Engineer: The target is demethylmenaquinone methyltransferase from the PVC group: MSQPVDLNDNAWMSSVDGKREYNKALFAVVAAKYDFVTKALSLGRDQAWKRKLIAALPELPTPRCLDLASGTGDVAFALADRYPQGLIIGLDLSEEMLDVARVRQNQDNVAFQLGDMAETGIQSGSIDIVTGSYALRNAACLDAALDEIARVLRPGGYAAFLDFSKPKNRFIQVIQNGVLTLWGSFWGLMLHQKPSTYAYIAKSLRQFPDRGTLHEMIRERGFTDLKSSRFYFGTLELVVFQAPPAP

The starting nanobody, numbered sequentially along its chain, is: QVQLVESGGGLAKPGGSLRLSCVATGTDFYIIRAGWYRQAPGKDRELVAEIFISGRTNYADSVKGRFTISRDDAKNAVYLQMSDLKSEDTAVYYCNIDIHRLSSTRPKRDNYWGQGTRVTVSS

Analyst: Every structure here, and every gain, loss or tie, is computed rather than measured.

Engineer: The first step is R56T, in the binder's CDR2. What happens?

Analyst: It ranks far lower than the starting design, which stays the reference. Arg56 forms a salt bridge with the target's Asp108, and the variant has no reliable docked position. Threonine is short and uncharged, so losing that pairing is the likely cause.

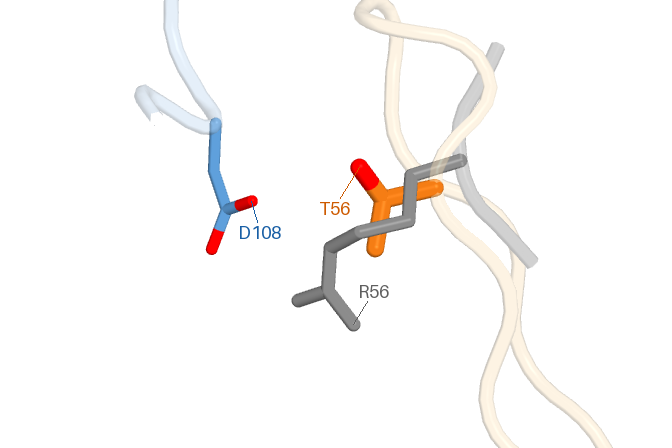
R56T beside target Asp108, with the old side chain gray, the new one orange and target residues blue. The close-ups each come from a single predicted structure, whose polar contacts are dashed; some don't hold up in repeat predictions, and the text doesn't count them.

Engineer: What about D28I, in CDR1?

Analyst: The ranking is essentially unchanged, so we keep the reference. Asp28 hydrogen-bonds to the target's Gln123, whereas the nonpolar isoleucine only grazes it. That bond appears dispensable.

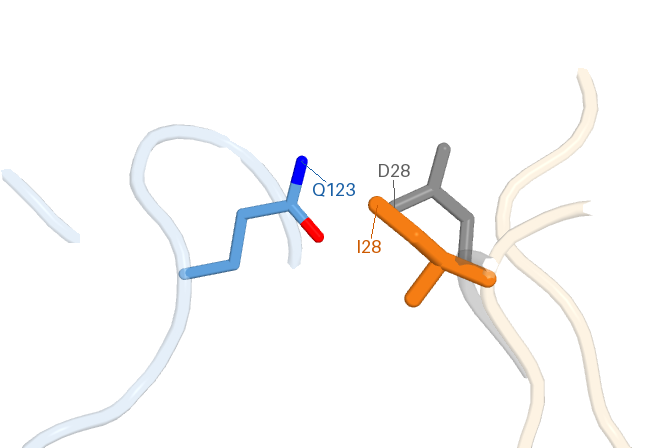
D28I next to target Gln123.

Engineer: And S54L, back in CDR2?

Analyst: It is predicted to diminish binding sharply. Ser54 rests against the target's Asp108, and with leucine no dependable complex emerges. A larger, greasy side chain may fit poorly beside that carboxylate.

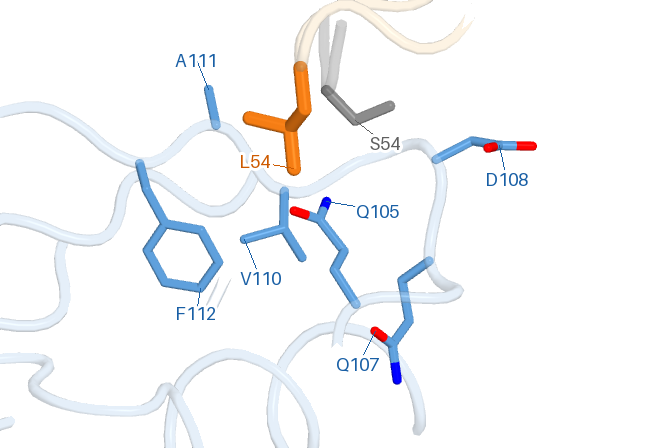
S54L overlaid on the reference pose, near target Gln107, Asp108 and Val110.

Engineer: How does P107Y, in CDR3, fare?

Analyst: It ranks much lower. Pro107 makes a backbone hydrogen bond to the target's Thr62 and lies against its Asp128. The variant's placement is uncertain, but a bulky aromatic ring plausibly crowds this spot.

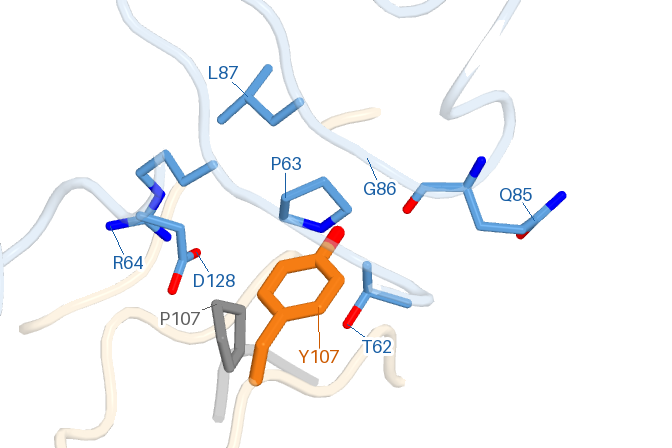
P107Y overlaid on the reference pose, near target Thr62, Arg64 and Asp128.

Engineer: Suppose we combine F52K and I53N in CDR2 with P107E.

Analyst: Together they are predicted to diminish binding greatly, and no convincing pose remains. In the reference, Phe52 lies against the target's Asp108, and Ile53 against its Leu87, Asn109 and Ala111. Asparagine gives up hydrophobic bulk, while glutamate at 107 could repel the target's Asp128. No single edit can be blamed.

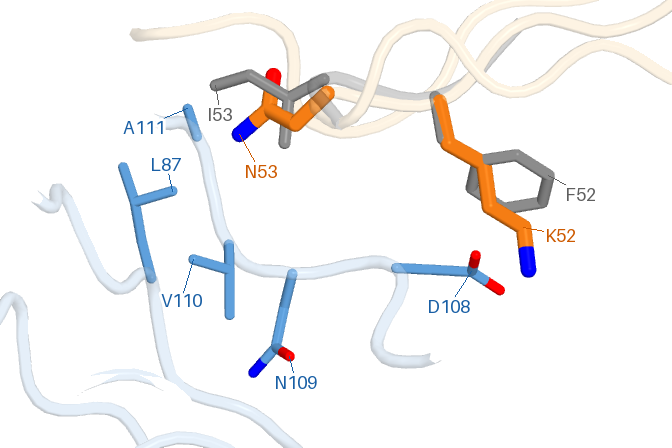
I53N and F52K overlaid on the reference pose, near target Leu87, Asp108 and Ala111.

Engineer: What does F52H do alone?

Analyst: It ranks lower. Histidine still touches the target's Asp108. Elsewhere, binder Arg56 gains contact with Asn106 and binder Arg101 a backbone bond to Arg64, but the bonds to target Gln123 from Asp28 and to Thr62 from Pro107 disappear. Perhaps the smaller, more polar ring seats the binder less well.

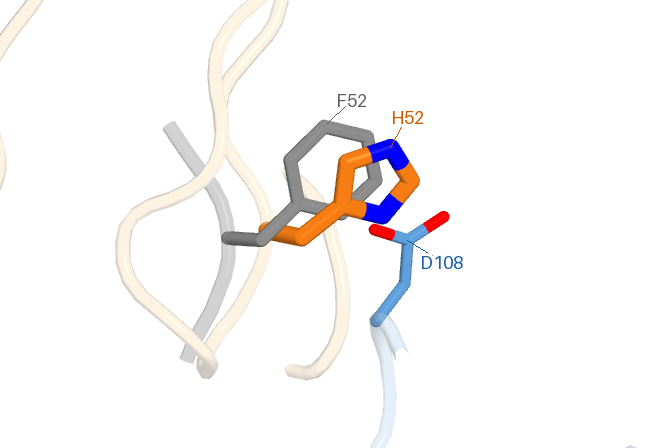
F52H against target Asp108.

Engineer: Next is L102I, in CDR3.

Analyst: It ranks about level, and the reference stands. Leu102 touches the target's Ser126, and its isomer also reaches Gln123. Binder Lys108 gains a salt bridge with target Asp128, while binder Tyr30 loses contact with target Ile89. These and other shifts seem to cancel.

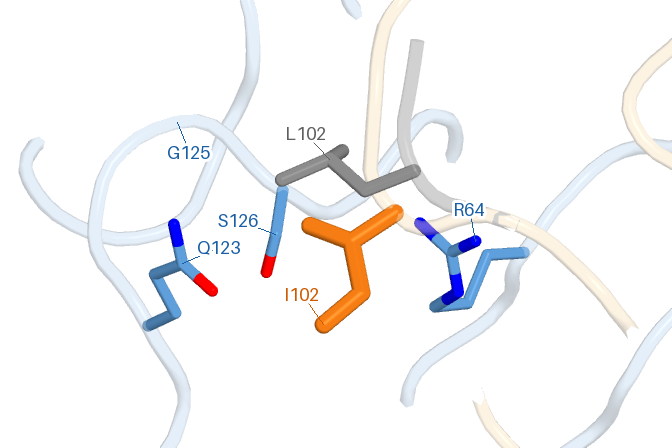
L102I near target Gln123 and Ser126.

Engineer: What about I32P in CDR1, together with S54D and L102D?

Analyst: That set ranks far lower, with no trustworthy pose. Binder Ile32 normally meets target Leu87, and proline could distort its backbone. The new aspartates put negative charge beside the target's Asp108 and replace a hydrophobic contact with its Ser126. Any of these could contribute.

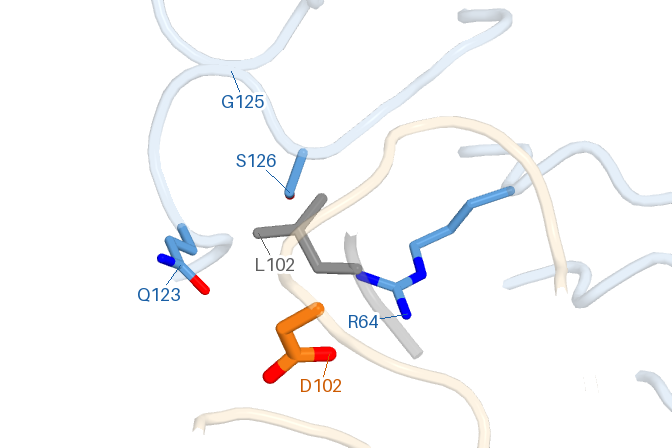
L102D overlaid on the reference pose, near target Arg64, Gln123 and Ser126.

Engineer: And F52R, R56K and P107Y together?

Analyst: They are predicted to diminish binding severely, leaving the docking unresolved. Arginine and lysine could in principle pair with the target's Asp108, but P107Y causes a similar drop alone. This step therefore says little about whether lysine can replace Arg56.

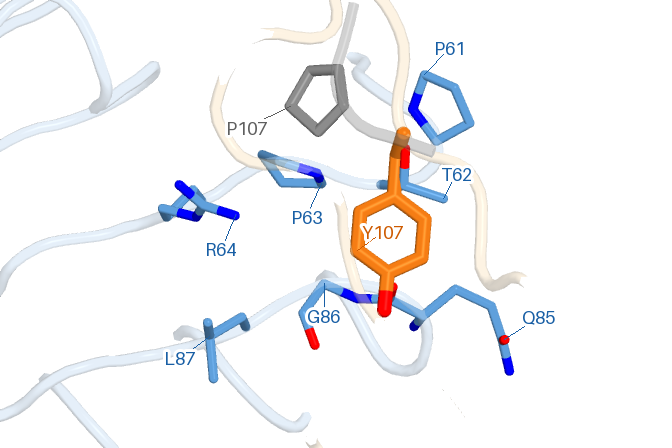
P107Y overlaid on the reference pose, near target Thr62, Pro63 and Arg64.

Engineer: How about R56P?

Analyst: It also ranks far lower, without a credible complex. Proline restricts the backbone and, like threonine, cannot form the salt bridge to target Asp108. Their shared outcome suggests that this pairing matters.

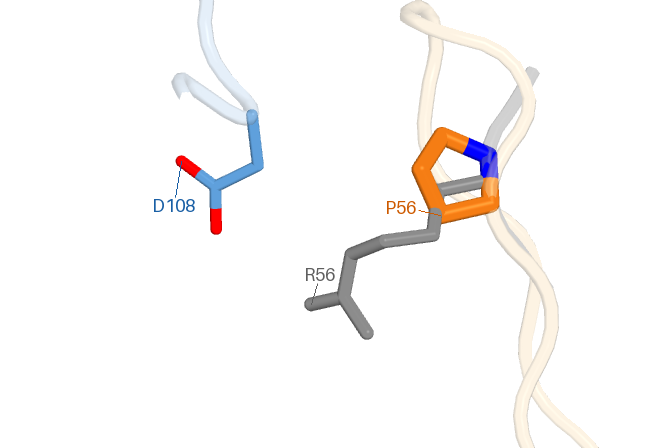
R56P beside target Asp108.

Engineer: What follows from H100S, in CDR3?

Analyst: It is predicted to diminish binding. His100 hydrogen-bonds to the target's Arg64 and Thr62 backbone, and nestles against Arg64, Gly86 and Leu87. Serine merely brushes Arg64 and Leu87, and the hydrogen bonds from binder Asp28 and Pro107 go too. It is probably too small to replace a ring that both fills space and bonds.

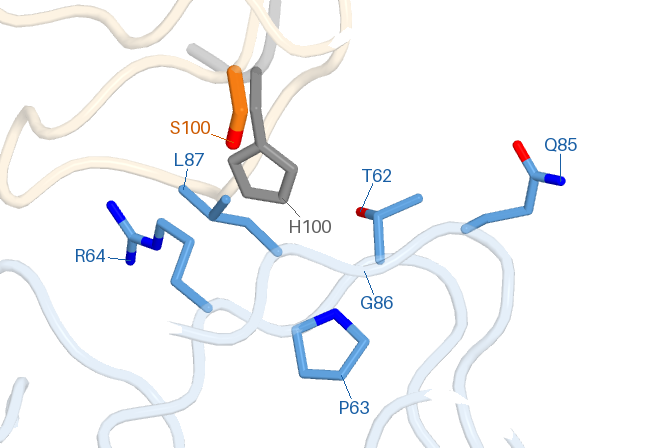
H100S near target Thr62, Arg64, Gly86 and Leu87.

Engineer: And P107S?

Analyst: It ranks higher and becomes the reference. Ser107 keeps the backbone bond to the target's Thr62 and hydrogen-bonds to Asp128, which proline only leans on. Binder Arg109 also settles against target Gln85. A small hydroxyl-bearing side chain seems to suit this acidic neighbor without the bulk of tyrosine.

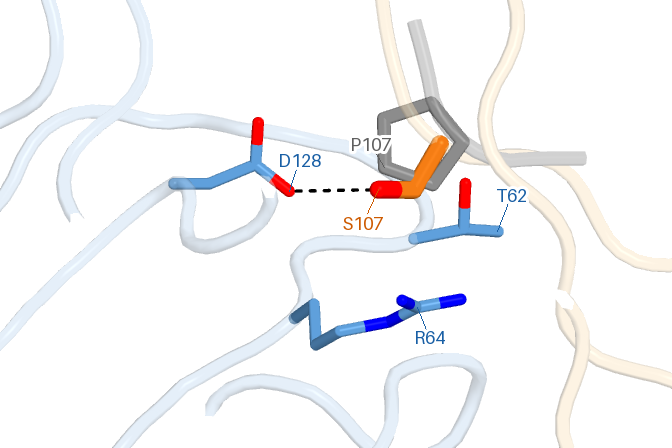
P107S near target Thr62, Arg64 and Asp128.

Engineer: With Ser107 carried forward, what do F52I, L102I and R106I do?

Analyst: The trio ranks far below the new reference and yields no reliable pose. In that reference, Phe52 contacts target Asp108, Leu102 contacts Arg64 and Ser126, and CDR3's Arg106 skims Pro61. L102I is neutral in the starting design, so suspicion falls on removing the ring at 52 or the charge at 106, though neither is isolated.

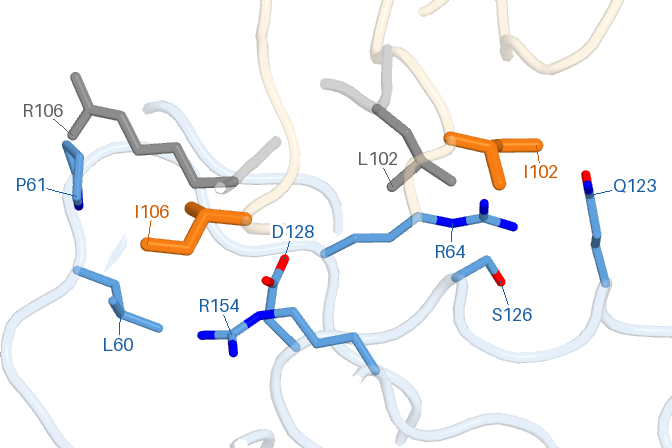
L102I and R106I near target Pro61, Arg64 and Ser126.

Engineer: What about D28S with R101P and R106A?

Analyst: This combination is predicted to boost binding and becomes the reference. Ser28 retains the hydrogen bond to target Gln123. Arg101 hardly reaches target Arg64, whereas Pro101 bonds to it through the backbone. Ala106 trades a faint contact with target Pro61 for faint ones with Arg64, Asp128 and Arg154.

Binder His100 loses its bond to the Thr62 backbone and its own backbone bond to Arg64, but gains one to the Gln85 backbone. Proline may steady CDR3, and removing two arginines may ease repulsion near the target's Arg64, but the credit cannot be divided.

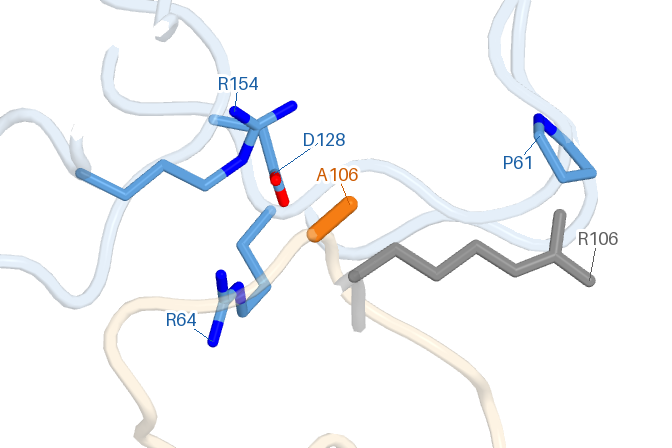
R106A near target Pro61, Arg64, Asp128 and Arg154.

Engineer: Which design is best overall?

Analyst: The one carrying D28S, R101P, R106A and P107S, which ranks far higher than the start and has a confidently predicted interface: QVQLVESGGGLAKPGGSLRLSCVATGTSFYIIRAGWYRQAPGKDRELVAEIFISGRTNYADSVKGRFTISRDDAKNAVYLQMSDLKSEDTAVYYCNIDIHPLSSTASKRDNYWGQGTRVTVSS

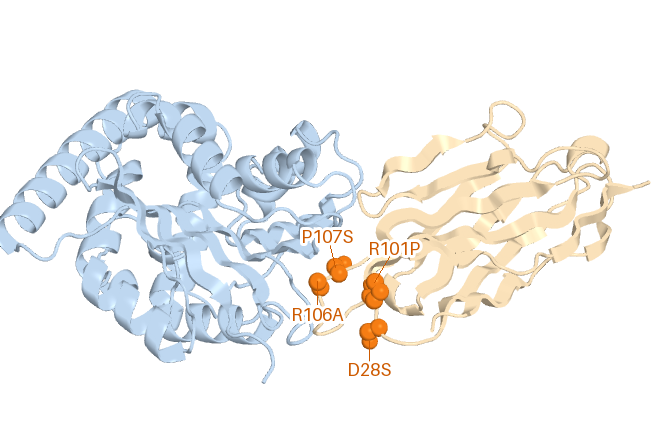
The final complex, with the target pale blue, the binder pale orange and the changed side chains as orange spheres.

Engineer: So what does this target want from a binder?

Analyst: Around the target's Asp108, the predictions favor arginine at binder position 56, phenylalanine at 52 and a small serine at 54. Binder Tyr30, Ile32 and Ile53 supply hydrophobic cover for target Leu87, though none is changed alone.

In CDR3, they favor histidine at 100 against target Arg64 and Leu87, and serine at 107 by Thr62 and Asp128. Pro101 and Ala106 are supported only as a set with Ser28, in a loop that holds Arg64 through backbone bonds from positions 101, 103 and 105. Position 28 tolerates isoleucine, as does 102 when changed alone.

The changes to avoid are removing the charge at 56, adding bulk at 54 or 107, shrinking His100 and replacing Phe52 with histidine.